Interviewer: The binder covers a patch of strands and adjoining loops on a thioesterase superfamily protein from Desulfatibacillum.

The target sequence is: MKKLNPAYVDYFSEYVNACPFFQLMSIHLDGVRYGKSYLDLEIHPKHMQPFGIIHGGVCASLVEAGVFWAVHSQIPDDVGLTTVELKLNYMAAVSTGSLRVNGDCLKVGKTLCLGQAHVTDAKGRDVAHGTATLMLLPNKVVDMPDLPQKFID

The starting minibinder, 75 residues long, is: GFSAAFFNSSGFNFFLKNFLASMGLEEAKDLVEWLEKVLEDDEDDDDDDEDDEAEREFTKQLLSFLYQHFGIPSN

What is that surface like?

Designer: Hydrophobic target residues, including V84, L112, M135 and P138, lie among charged ones such as E85, K87, K107 and K110. All structures and binding effects here are computed estimates that experiments would have to confirm.

Interviewer: The first round swaps binder F to L at position 19 and W to F at 34. What do the originals touch?

Designer: F19, in helix 2, rests on target M135 and L137; W34, in helix 3, on T111, L136 and P138. The pair is predicted to be tolerated, without gain, so the starting design remains the current lead. L19 loses target L137 and F34 loses T111, but binder F15 gains M135, perhaps compensating.

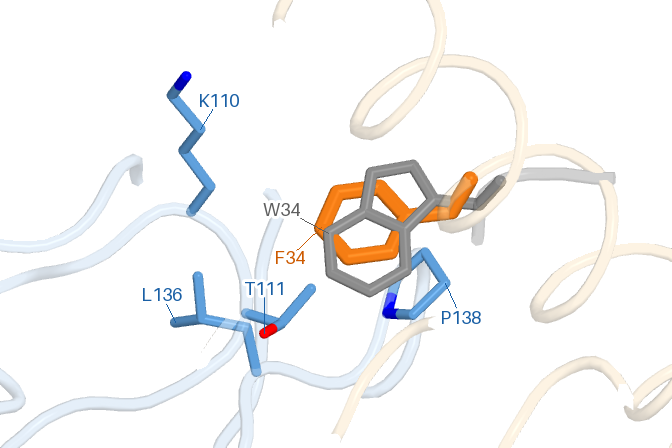
W to F at position 34 beside target K110, T111, L136 and P138, with the old side chain gray, the new orange and the target blue. Here and below, any dashes link polar atoms that lie close in one sampled model; only those that persist from model to model count as bonds in the text.

Interviewer: What about L to T at position 31, V to A at 38, D to L at 42 and D to E at 46?

Designer: L31 touches target P138, V38 meets K110 and T111, D42 forms a salt bridge with K110, and D46 has no stable contact. Predicted binding is essentially unchanged, and nothing is kept. T31 retains P138, A38 only grazes its partners, and L42 and binder D41 lie against K110. Packing along that lysine may offset the lost charge pair.

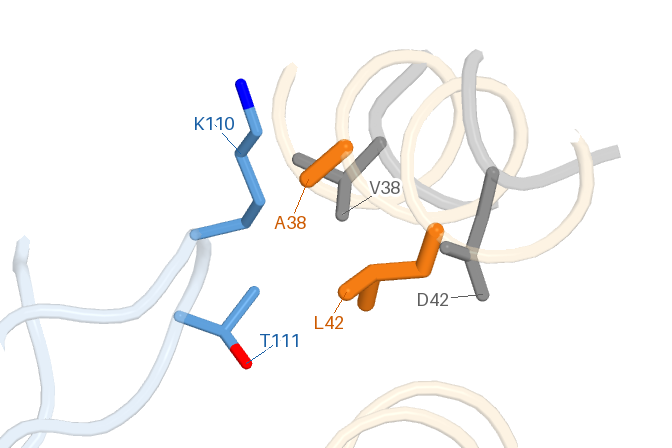
V to A at position 38 and D to L at 42, near target K110 and T111.

Interviewer: Suppose those swaps at 38 and 42 come with S to D at position 3.

Designer: S3, in the opening loop, just brushes target E85. This is a better predicted binder and becomes the current lead. A38 and L42 behave as before, while D3 forms a salt bridge with target K87 despite nearby E85's like charge. That bridge plausibly helps, though binder F19 and L35 also gain contacts, with target T82 and T111 respectively.

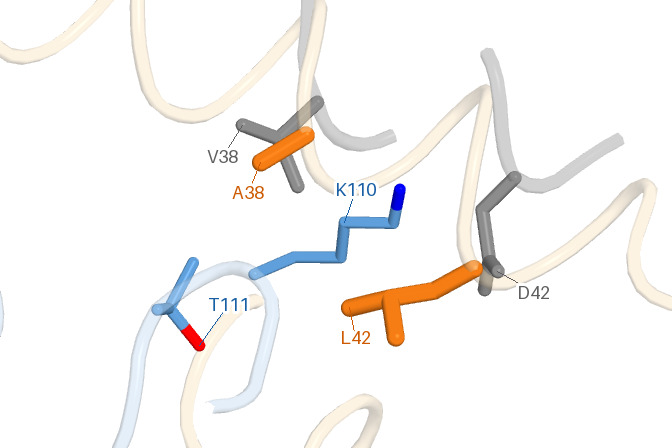
V to A at position 38 and D to L at 42, with target K110 and T111.

Interviewer: Next come F to L at position 6, W to Y at 34, A to L at 38 and L to D at 62.

Designer: F6 covers target V84 and E85, W34 meets L136 and P138, A38 skims K110 and T111, and L62 sits on M135. The set is predicted to be severely damaging and is dropped. No reliable binding arrangement emerges. Putting a charge beside methionine could be costly, but any of these swaps might contribute.

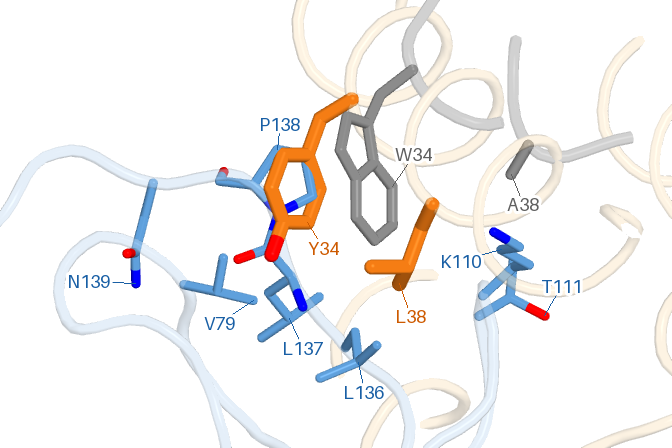
W to Y at position 34 and A to L at 38, overlaid on the earlier pose near target K110, T111, L136 and P138.

Interviewer: And F to W at position 15, D to E at 30, W to F at 34 and D to E at 45?

Designer: F15 touches target V84, W34 touches L136 and P138, and neither aspartate holds a contact. Together they are computed to be favorable and carry forward. W15 and F34 keep those partners, while E30 grazes target P138 and N139, and E45 grazes K110. Binder A38 gains K110 and F6 loses V84. The larger ring at 15 may cover V84 better, but no swap is isolated.

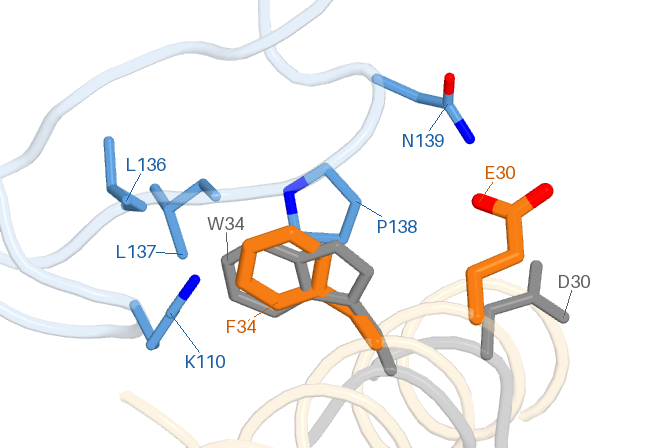
W to F at position 34 and D to E at 30, near target L136, P138 and N139.

Interviewer: What happens with F to T at position 2 and F to Y at 7?

Designer: F2 nestles among target K107, L112, C113, L114 and T133, and F7 lies on L112. The result is a poorer predicted binder, so the current lead stands. Y7 keeps L112, but T2 trades the ring's packing for hydrogen bonds to target E85 and T133, and binder D3 loses its salt bridge. Those bonds probably cannot repay the lost hydrophobic burial.

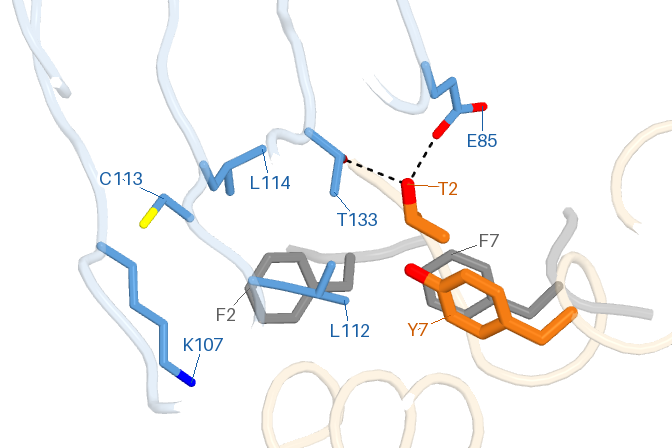
F to T at position 2 and F to Y at 7, with target E85, K107, L112, L114 and T133.

Interviewer: Take F to Y at position 2, F to G at 34, E to M at 55 and F to M at 58.

Designer: F2 and F34 sit as described. In helix 4, E55 hydrogen-bonds to the target backbone at K110, T111 and L112, and F58 covers T111, L112 and M135. These swaps are expected to hurt badly and are discarded. The model finds no convincing placement, perhaps because methionine cannot replace those bonds and glycine removes packing.

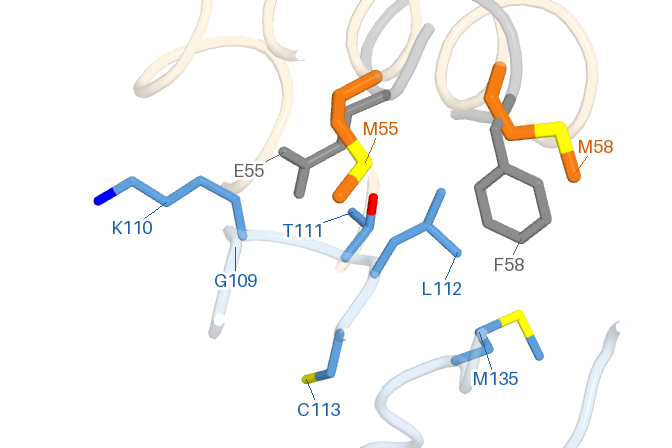
E to M at position 55 and F to M at 58, overlaid on the earlier pose by target K110, T111, L112 and M135.

Interviewer: How about K to E at position 17 and L to R at 20?

Designer: Neither helix 2 residue consistently touches the target. The pair is predicted to stabilize the complex and joins the current lead. The new side chains make no steady contact either, though binder F58 gains target V84. The contacts offer little explanation; E17 and R20, about a turn apart, might steady their helix.

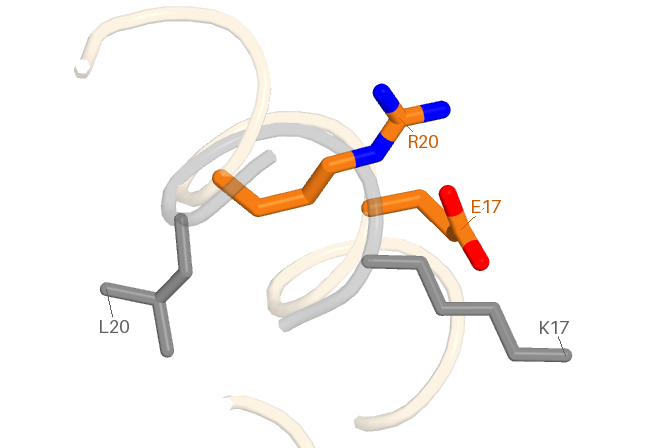
K to E at position 17 and L to R at 20, with no target residue close enough to draw.

Interviewer: Then L to V at position 31 and D to P at 48?

Designer: L31 rests on target P138, while D48 sits in a loop without a partner. This combination is predicted to be advantageous and is kept. V31 still meets P138, P48 stays clear, and binder D51 gains a salt bridge with target K107. Proline may stiffen the loop leading into helix 4.

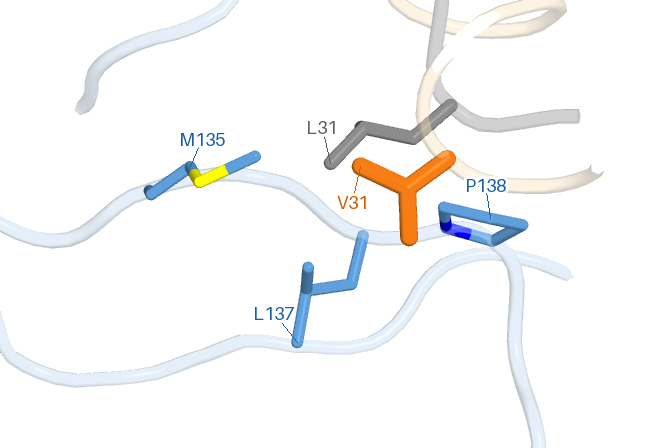
L to V at position 31, beside target M135, L137 and P138.

Interviewer: Consider G to T at position 24, L to A at 35, E to L at 57 and S to E at 64.

Designer: Only L35 has a steady target contact, with M135. The swaps are expected to help, and this becomes the current lead. None of the new residues holds a contact, but binder E30 now hydrogen-bonds to target N139. The benefit may be indirect, through how the helices settle.

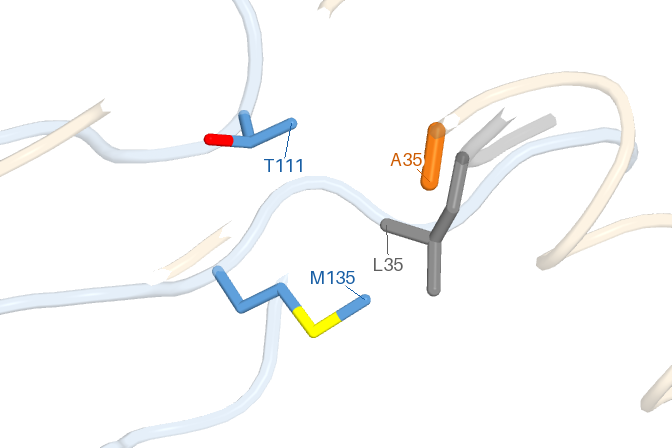
L to A at position 35, near target T111 and M135.

Interviewer: What of F to E at position 19, E to K at 55, F to Y at 58 and L to V at 62?

Designer: F19, F58 and L62 all meet target M135, and E55 binds the backbone from K110 to L112. This is a far poorer predicted binder and is set aside. Its position on the target is uncertain. Lysine cannot accept the hydrogen bonds glutamate can, and E19 would bring charge to a hydrophobic patch; both may matter.

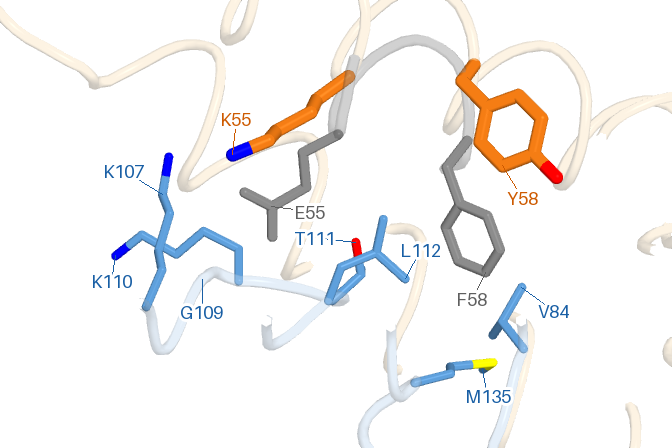
E to K at position 55 and F to Y at 58, overlaid on the earlier pose near target K110, T111, L112 and M135.

Interviewer: Now F to Y at position 6, F to I at 12, A to I at 21 and D to E at 41.

Designer: F6 lies on target E85, F12 brushes V84, A21 has no partner, and D41 meets K110. The group is computed to be unfavorable and goes no further. Those contacts persist, and E41 adds a salt bridge with K110. However, binder E30 loses packing with target N139, and F58 with T111, suggesting a small shift in fit.

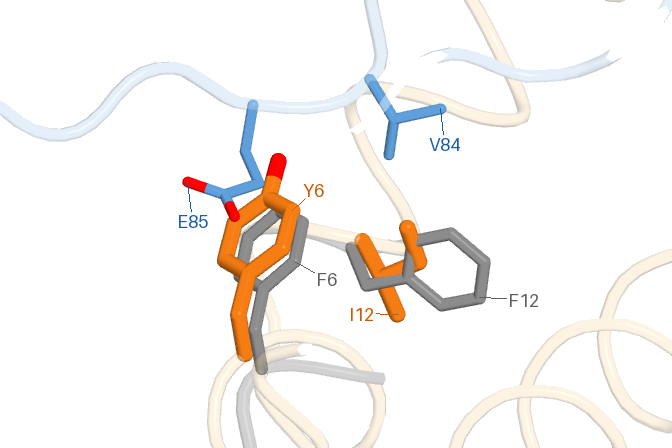
F to Y at position 6 and F to I at 12, beside target V84 and E85.

Interviewer: What follows from D to Q at position 52 and F to W at 58?

Designer: D52 forms a salt bridge with target K107, and F58 spans V84, T111, L112 and M135. The pair is predicted to destabilize the complex greatly, leaving the current lead in place. Neutral Q52 loses the bridge, and both W58 and binder F34 lose T111. The missing charge, the bulkier ring or both could be responsible.

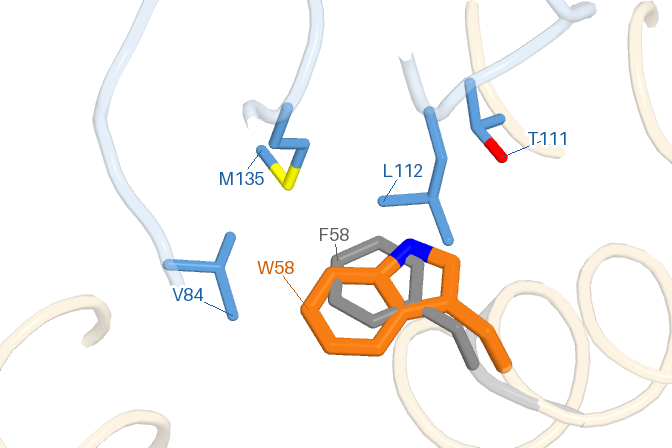
F to W at position 58, among target V84, T111, L112 and M135.

Interviewer: And G to I at position 1, E to D at 27, D to E at 49 and E to Q at 55?

Designer: The first three only graze target L114, K140 and K107, respectively, while E55 hydrogen-bonds to T111 and the surrounding backbone. The set is predicted to be highly damaging and is rejected. Q55 keeps the backbone bonds but loses the additional bond to T111 and packing on K110. D27 and E49 lose their light contacts, and binder E30 releases target N139. I suspect the charge at 55 matters beside these lysines, though it isn't tested alone.

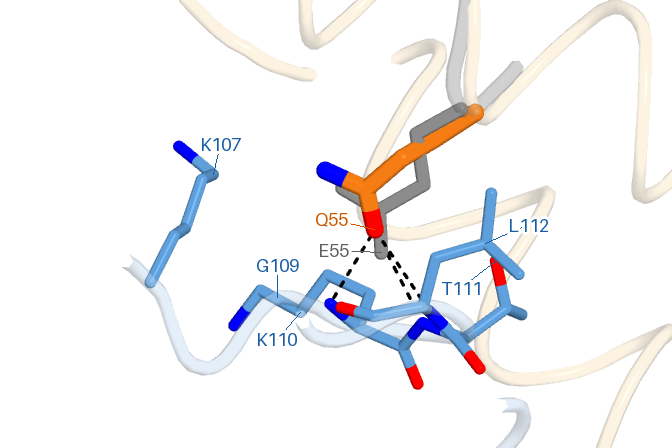
E to Q at position 55, with target K107, G109, K110, T111 and L112.

Interviewer: What about D to E at position 41 with S to P at 74?

Designer: D41 lies against target K110, and S74, in the tail, has no steady contact. The computed effect is neutral, so neither is adopted. P74 stays clear, and E41 again forms a salt bridge with K110. Exposed charge pairs often add little, since water competes for both partners.

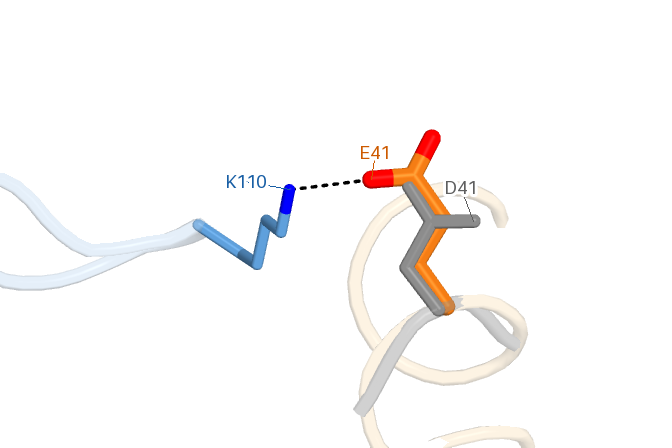
D to E at position 41, beside target K110.

Interviewer: Another round has G to L at position 1, D to E at 51, E to W at 55 and T to Y at 59.

Designer: G1 skims target L114, D51 meets K107, E55 grips the backbone, and T59 hydrogen-bonds to T111. These are computed to be strongly unfavorable and are left behind. No dependable complex is predicted. Large rings at 55 and 59 could crowd the target loop while disrupting its hydrogen bonds with the binder.

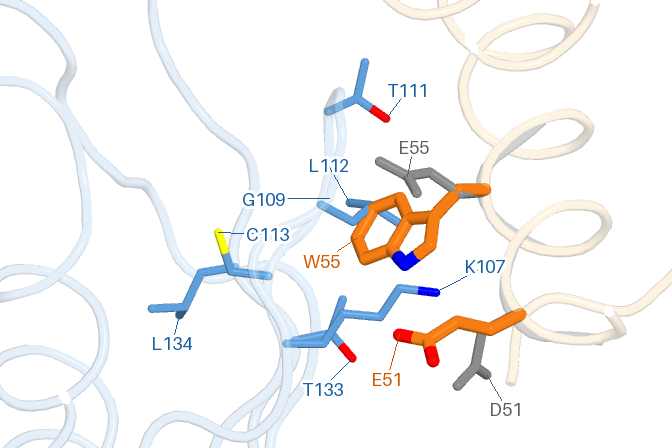
E to W at position 55 and D to E at 51, overlaid on the earlier pose near target K107, G109, T111 and L112.

Interviewer: How do V to E at position 31, D to L at 41 and F to Y at 58 fare?

Designer: V31 touches target P138, D41 touches K110, and F58 spans V84, T111, L112 and M135. They are expected to hurt considerably, so the current lead holds. E31 and L41 keep their partners, but Y58 loses V84. Binder F19 loses M135 and L137, and W15 gains M135 but loses a hydrogen bond to target T83's backbone. The added hydroxyl may unsettle this hydrophobic cluster, though the other swaps could contribute.

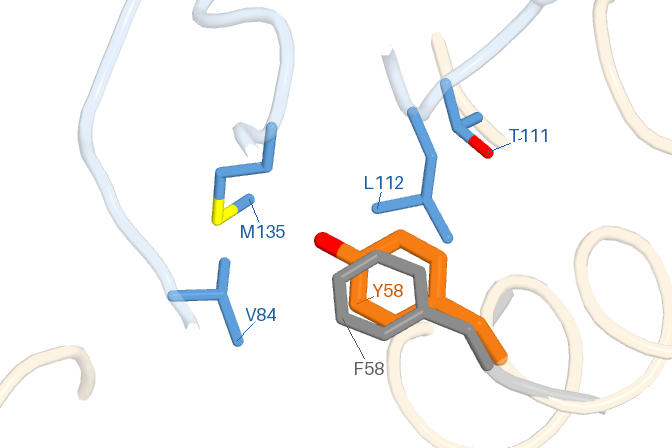
F to Y at position 58, among target V84, T111, L112 and M135.

Interviewer: Take D to N at position 52, E to F at 55, F to Y at 58 and L to K at 62.

Designer: In helix 4, D52 pairs with target K107, E55 bonds to the backbone, and F58 and L62 share M135. The variant is a much poorer predicted binder and is not retained. It has no trustworthy placement. Removing acids and adding lysine probably suits this lysine-rich surface badly.

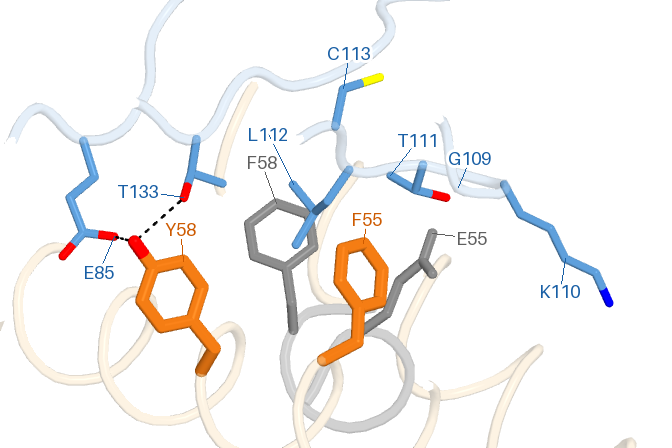
E to F at position 55 and F to Y at 58, overlaid on the earlier pose near target G109, K110, T111 and L112.

Interviewer: And W to L at position 15 with F to Y at 19?

Designer: W15 rests on target V84 and hydrogen-bonds to T83's backbone; F19 covers M135 and L137. The pair is predicted to destabilize the complex severely and is dropped. L15 keeps V84 but cannot make that bond. Y19 keeps M135 and bonds to target T82 but leaves L137, while binder F58 loses V84. The cluster seems to loosen, through either swap or both.

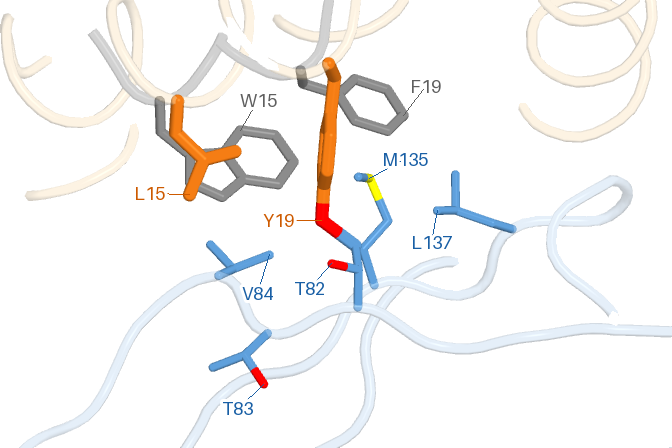
F to Y at position 19 and W to L at 15, near target T82, T83, V84, M135 and L137.

Interviewer: Which design comes out best overall?

Designer: The one from round ten, which also carries the swaps from rounds three, five, eight and nine. It is a far better predicted binder than the start, with a confidently modelled interface.

Its sequence is: GFDAAFFNSSGFNFWLENFRASMTLEEAKEVVEFAEKALEDLEDEDDPDEDDEAERLFTKQLLEFLYQHFGIPSN

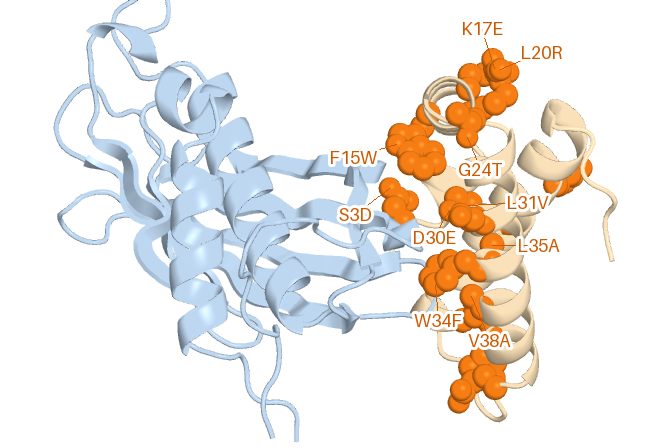
The final complex, with the target pale blue, the binder pale orange and side chains that differ from the start as orange spheres.

Interviewer: So what does this target want from a binder?

Designer: The predictions favor hydrophobic coverage: binder F2 in the patch around target L112 and L114, W15 on V84, F19, F58 and L62 around M135, and V31 and F34 against P138. They also favor polar anchors: binder E55 and T59 bonding around target T111, D52 pairing with K107, and D3 with K87. Near target K110, small or hydrophobic side chains at binder 38 and 42 are tolerated, and an extra salt bridge brings no evident gain.

Because swaps come in groups, individual roles remain inferences. Still, every variant replacing binder E55 or F58 is a far poorer predicted binder, even with similar side chains. The predictions argue against altering those two, shrinking the rings at 2 and 15, or putting charge against target M135.